Side-chain changes in a minibinder against sporulation protein YqfC

A phenylalanine on a beta strand, flanked by a lysine and a leucine, marked the site on the target, the sporulation protein YqfC from Bacilli. The starting design, a 94-residue minibinder, faced two stretches of strand and their adjoining loops with its second and fourth helices. All structures and shifts in binding described here were computed, and none was measured.

Target sequence: MKKLFQTDPLIEIVNNNQLRLIGSYKFLEASEQHCSFIYEDFSILIKANRVHIDVLKEVEFIIHVENLLSIEMKRQVNDYGKI

Starting design: GEAEVEALMLEMMRENGLDPNNPFDQQQALAIASEAFKRGDPAGELIAGILAKKLIATKDKIVLRYSITVAKSYKNKKLIKALKKAYEEVLAAQ

Step 1 made the change Y74H in binder helix 4, where Tyr74 lay against target Lys57 and hydrogen-bonded to the backbone of Glu58. The variant came out behind the starting design in the prediction and was dropped. It could not be placed reliably on the target, but the shorter histidine may have been unable to reach the same backbone.

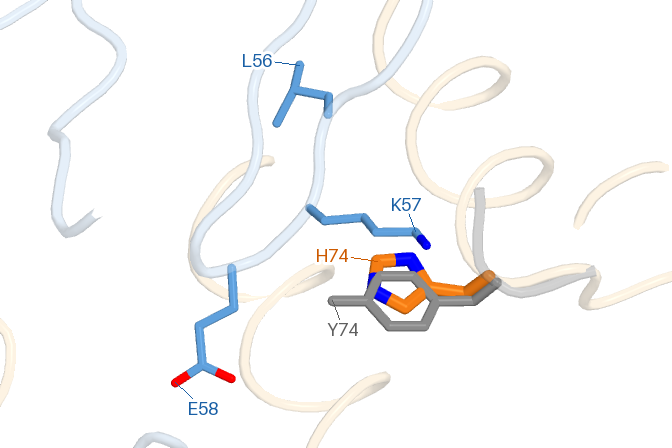
Y74H beside target Leu56, Lys57 and Glu58, with the old side chain gray, the new one orange and target residues blue. Here and below, any dashes link polar atoms that lie close in one sampled model; the description keeps to bonds found in a majority of the models.

Step 2 combined F24L and Q28E in helix 2. Binder Phe24 had rested on target Phe27 and Glu29, while binder Gln28 hydrogen-bonded to the target backbone at Tyr25 and Phe27. This variant was expected to be a far weaker binder and was set aside. Its position was uncertain. Leucine lacks the aromatic ring and glutamate lacks the amide's hydrogen-bond donor, so either could have been responsible.

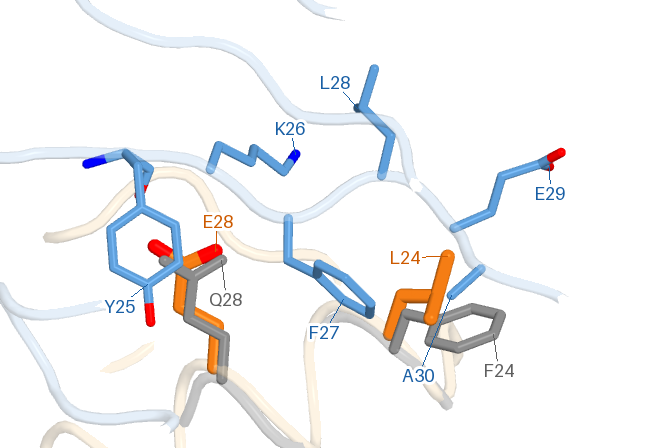
F24L and Q28E, laid onto the earlier design's pose, with target Tyr25 through Ala30.

Step 3 paired F24Y with Y74N, altering both the binder ring on target Phe27 and Glu29 and the one by target Lys57 and Glu58. The pair fell behind in the prediction, and the starting design stayed. No dependable contacts emerged. Shortening residue 74 was a plausible cause, although the added hydroxyl at 24 could not be cleared.

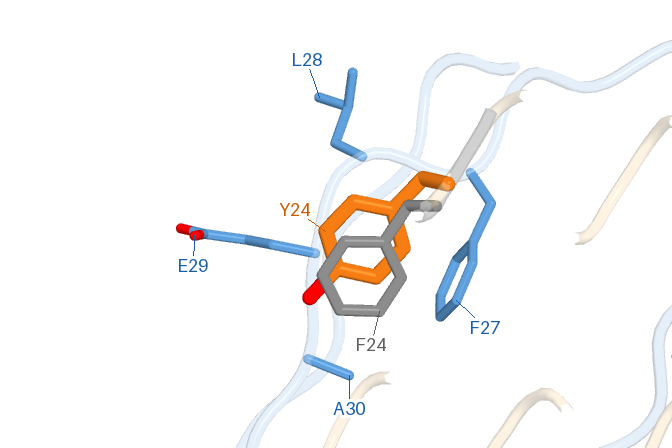
F24Y with target Phe27, Leu28, Glu29 and Ala30.

In step 4, S73N replaced a helix 4 serine that hydrogen-bonded to the backbone of target Leu56 and touched Lys57. The prediction was about level, so the change was not kept. Asn73 retained those contacts, added a bond to the backbone of target Asp54 and met Val55, and binder Ile62 reached target Glu32. Binder Thr69, however, lost its packing on target Ile53 and Val55, which may have offset the gains.

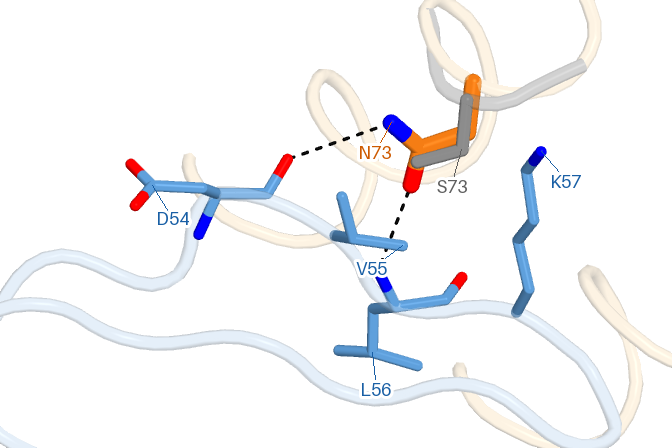
S73N with target Asp54, Val55, Leu56 and Lys57.

Step 5 tried Y74R at the binder tyrosine that engaged target Lys57 and Glu58. The prediction put it far behind, and tyrosine remained. The variant had no well-defined placement. Arginine may have been repelled by target Lys57, but the setbacks with histidine and asparagine suggested that losing the tyrosine ring also mattered.

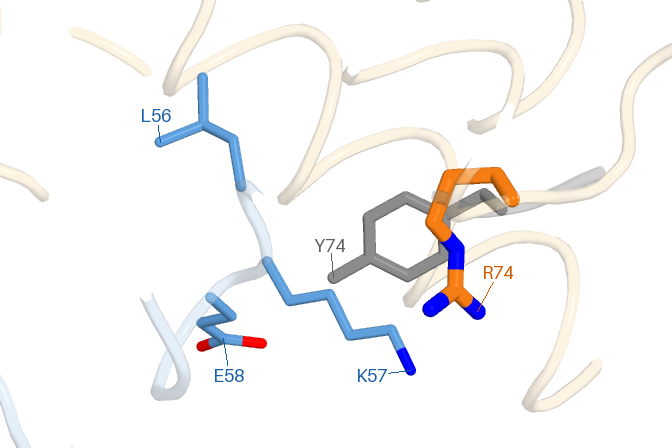
Y74R with target Leu56, Lys57 and Glu58.

Step 6, S73A, removed the hydroxyl from the binder serine bonded to the backbone of target Leu56. A much weaker binder was expected, and the change was discarded. The complex could not be modelled with confidence. Since asparagine had been tolerated, the position probably needed a side chain able to hydrogen-bond to the strand.

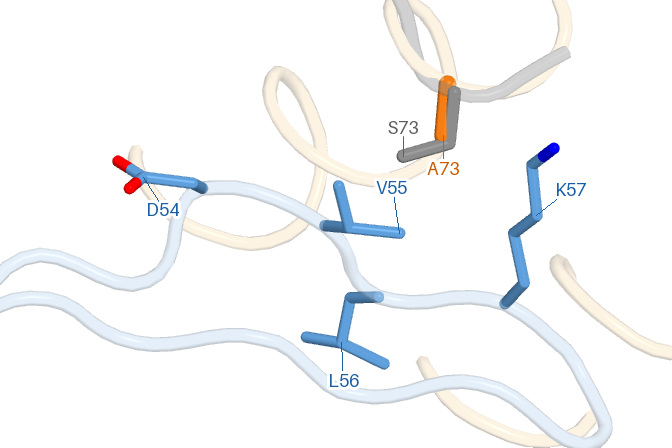
S73A with target Asp54 through Lys57.

Step 7 introduced D25Q in helix 2, where binder Asp25 formed a salt bridge with target Lys26. It came out ahead in the prediction and became the best design so far. Gln25 lay along Lys26 and hydrogen-bonded to the backbone of target Phe27. Nearby, binder Asn22 bonded to the backbone of target Leu28, and binder Phe24 and Gln28 gained packing on target Ala30 and Tyr25, respectively. The longer, neutral amide seemed to seat this end of the helix more closely than the charge pair had.

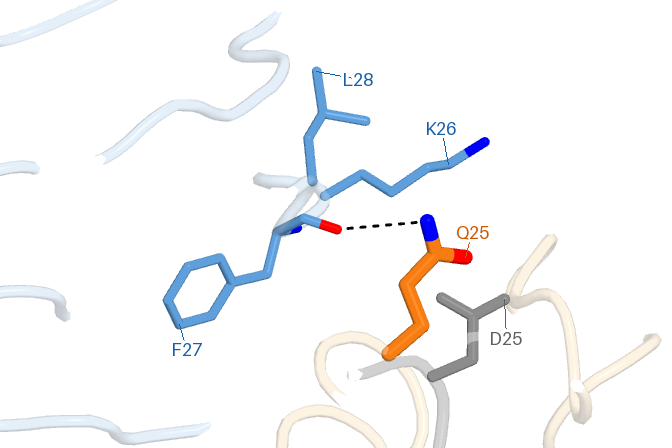
D25Q with target Lys26, Phe27 and Leu28.

Step 8 applied I62E to that design, at a helix 4 isoleucine covering target Ala30, Ser31 and Glu32. The result was expected to bind more weakly and was not carried forward. Glu62 gave up that packing and sat near target Glu32, where the two negative charges probably repelled each other. Binder Tyr66 also traded a hydrogen bond to the backbone of target Val51 for one to Ser31.

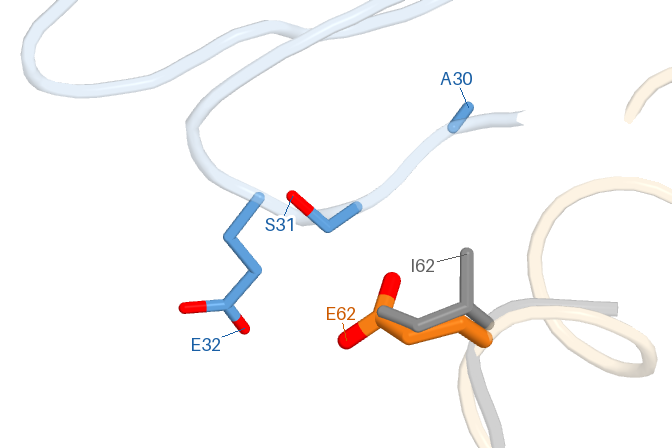
I62E with target Ala30, Ser31 and Glu32.

In step 9, F24W enlarged the binder ring that now spanned target Phe27 through Ala30. Predicted binding was essentially unchanged, and phenylalanine stayed. Trp24 covered the same residues, while binder Asn22 lost its bond to target Leu28. There was apparently room for a bigger ring, but little to gain from it.

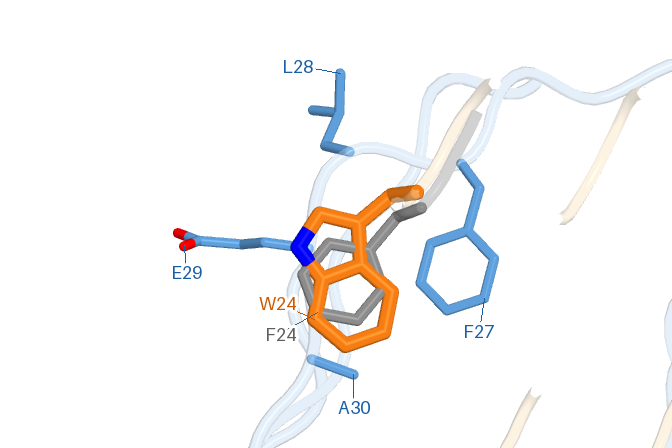
F24W with target Phe27 through Ala30.

Step 10 made Q28I. Binder Gln28 had bonded to the backbone of target Tyr25 and Phe27 and leaned on Tyr25 and Lys26. The variant landed far behind in the prediction and was dropped. No trustworthy arrangement was found, plausibly because a branched hydrocarbon side chain cannot supply the hydrogen bonds of an amide.

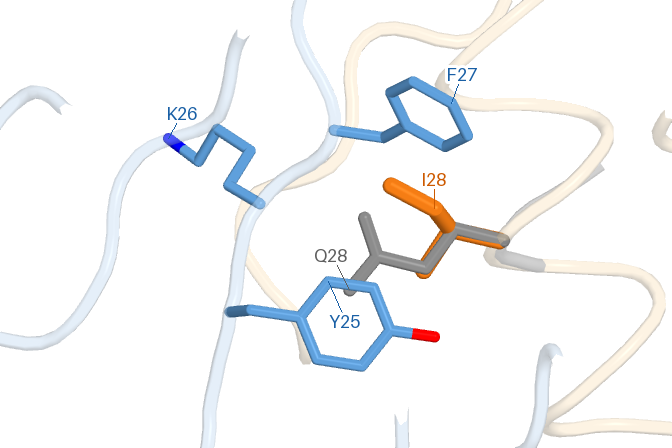
Q28I, laid onto the earlier design's pose, with target Tyr25, Lys26 and Phe27.

Step 11 repeated S73N, now alongside D25Q, at the serine that still contacted target Leu56 and Lys57. This design was expected to be a stronger binder and became the best design so far. Asn73 again bridged the backbone of target Asp54 and Leu56 and touched Val55 and Lys57. Binder Tyr66 gained contact with target His52, while binder Thr69 lost its bond to target Ile53 and its packing on Ile53 and Asp54. The extra backbone bond probably helped, though the contacts did not clearly explain the difference from step 4.

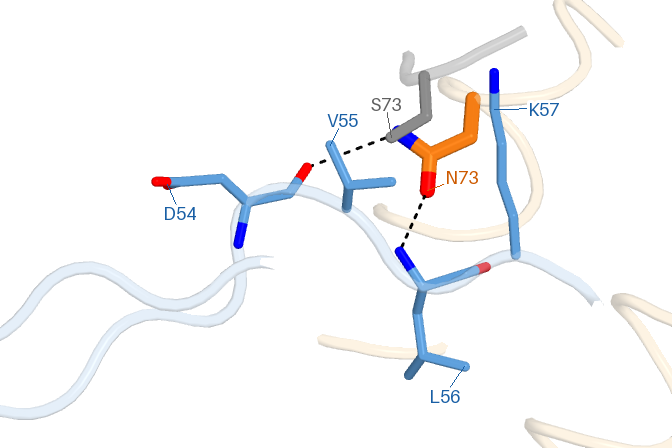
S73N with target Asp54 through Lys57.

Step 12 joined R65V and T69Y in helix 4. Binder Arg65 had formed a salt bridge with target Glu32, and binder Thr69 only grazed target Ile53 through Leu56. Together they came out far behind in the prediction, and neither was kept. The binding geometry was unresolved. A bulky tyrosine may not have fitted so near the strand, or the lost salt bridge may have contributed.

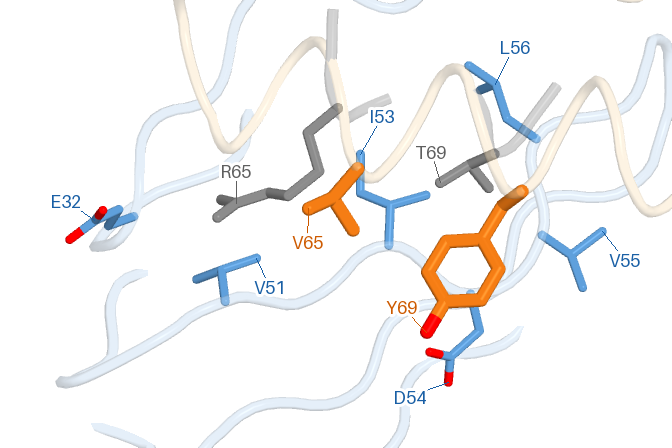
R65V and T69Y with target Glu32, Val51 and Ile53 through Leu56.

Step 13, R39W, replaced a helix 2 arginine paired with target Glu58. The prediction placed it neither ahead nor behind, so arginine remained. Trp39 found no lasting contact with the target, and binder Thr69 regained packing on target Asp54. This salt bridge appeared to contribute little.

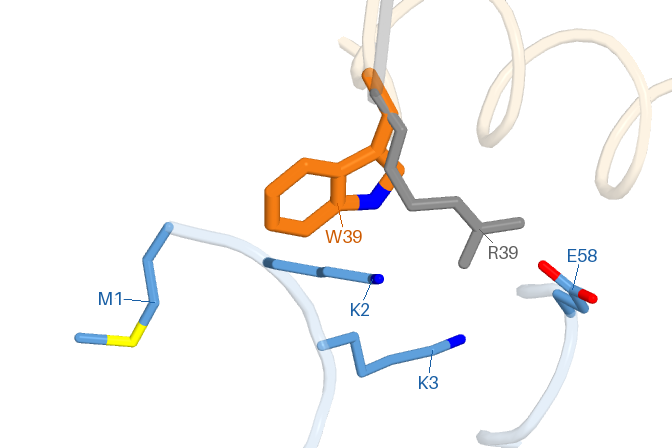
R39W with target Met1, Lys2, Lys3 and Glu58.

Step 14 combined Q28G, at the binder glutamine bonded to target Tyr25 and Phe27, with R65K, at the arginine paired with target Glu32. The outcome was a far weaker predicted binder, which was set aside. Its contacts could not be established. Glycine was the likelier cause, since it removes the amide and tends to loosen helices, whereas lysine preserves the charge.

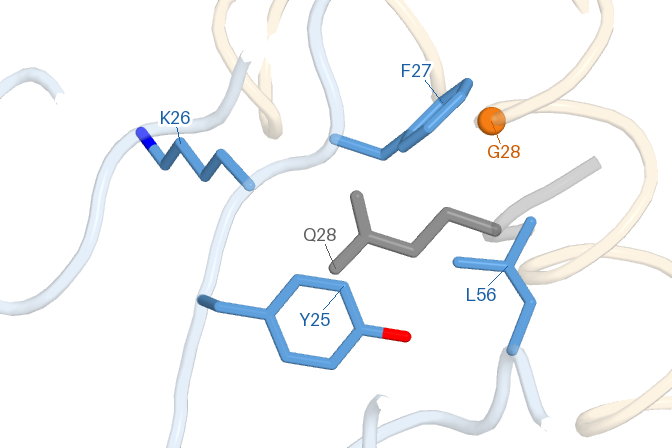
Q28G with target Tyr25, Lys26, Phe27 and Leu56.

Step 15 put R65K together with L18F. Binder Leu18, in a loop, had just brushed target Lys26, and binder Arg65 still paired with target Glu32. The combination moved ahead in the prediction, and both changes were carried forward. Phe18 settled against target Lys26, Lys65 made only light contact with target His52, and binder Lys61 took over the salt bridge to Glu32. A broad ring against the lysine's hydrocarbon stem may have helped, though neither change was tested alone. The result also pointed further toward Q28G as the problem in step 14.

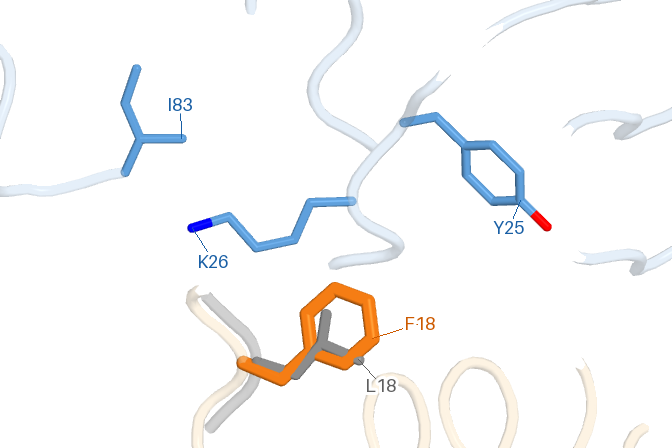
L18F with target Tyr25, Lys26 and Ile83.

Step 16 made Q27T in helix 2 and Y66S in helix 4. Binder Gln27 had skimmed target Phe27 and Leu56, while binder Tyr66 bonded to the backbone of target Val51 and Ile53 and lay on His52 and Ile53. The variant was expected to be a stronger binder and became the best design so far. Thr27 scarcely reached target Leu56, and Ser66 had only slight contact with target Ile53 and Leu56. However, binder Gln28 and Ala31 now packed against Leu56, and binder Ile62 against target Ala30. The smaller side chains may jointly have let the helices settle closer.

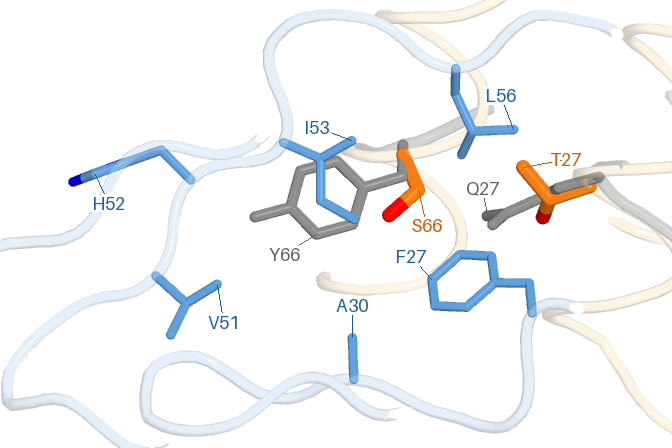
Q27T and Y66S with target Phe27, Ala30, Val51, His52, Ile53 and Leu56.

In step 17, S66A trimmed the binder serine lying loosely by target Ile53 and Leu56. It came out about even in the prediction, and serine was retained. Ala66 made the same faint contacts, and binder Ile62 lost its packing on target Glu32. The hydroxyl seemed dispensable here, unlike the one removed in step 6.

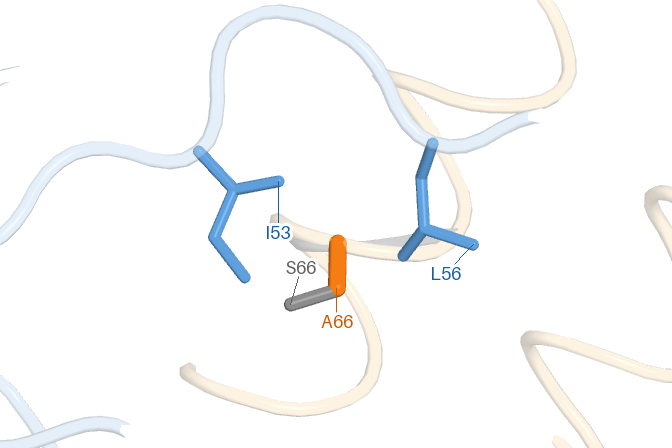
S66A with target Ile53 and Leu56.

Step 18 tried Q28V, where binder Gln28 bonded to the backbone of target Tyr25 and Phe27 and packed against both residues and Leu56. A much weaker binder was expected, so glutamine stayed. The variant had no reliable placement. Like every other replacement tried here, valine lacked a side-chain hydrogen-bond donor, which was the likely common cause.

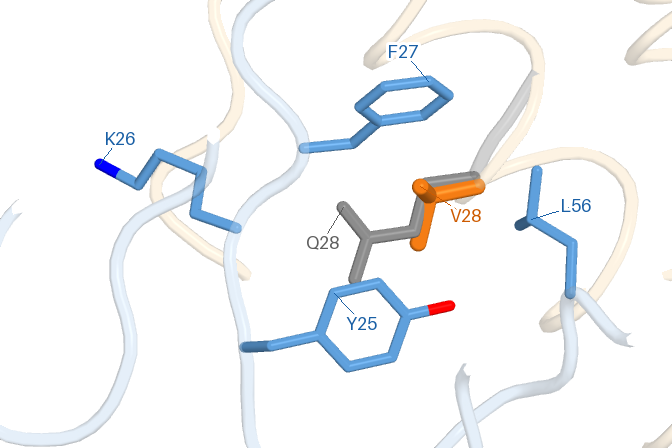
Q28V, laid onto the earlier design's pose, with target Tyr25, Lys26, Phe27 and Leu56.

The best design overall was that of step 16, carrying L18F, D25Q, Q27T, R65K, Y66S and S73N. It came out far ahead of the start in the prediction, with a confidently modelled interface.

Final design: GEAEVEALMLEMMRENGFDPNNPFQQTQALAIASEAFKRGDPAGELIAGILAKKLIATKDKIVLKSSITVAKNYKNKKLIKALKKAYEEVLAAQ

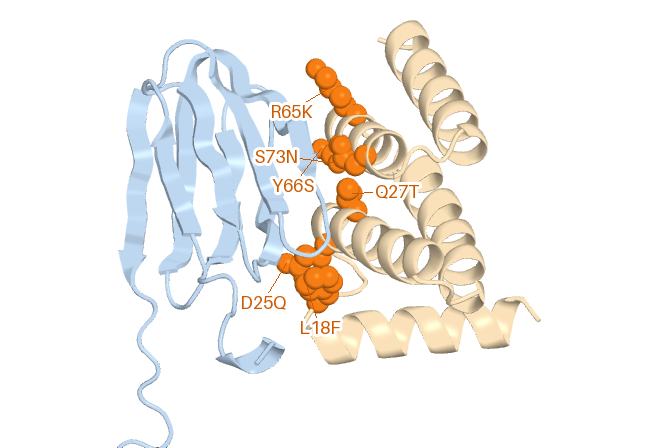
The final complex, with the target pale blue, the binder pale orange and side chains that differ from the start as orange spheres.

Above all, the predictions favored binder side chains that hydrogen-bonded to the target's backbone. Binder Asn22, Gln25 and especially Gln28 held the target stretch from Tyr25 to Leu28, while binder Thr69 and Asn73 held the stretch from Ile53 to Leu56. Around those bonds, the favored design had an aromatic ring at 24 over target Phe27 through Ala30, tyrosine at 74 against target Lys57, isoleucine at 62 by target Ala30 through Glu32, and phenylalanine at 18 on target Lys26. Small residues at binder positions 27 and 66 were favored as a pair, and the salt bridges from 25 and 39 appeared expendable. The predictions argued against replacing binder Gln28 or Tyr74, removing the polar group at 73, placing an acid at 62 near target Glu32, and, less certainly, adding bulk at 69.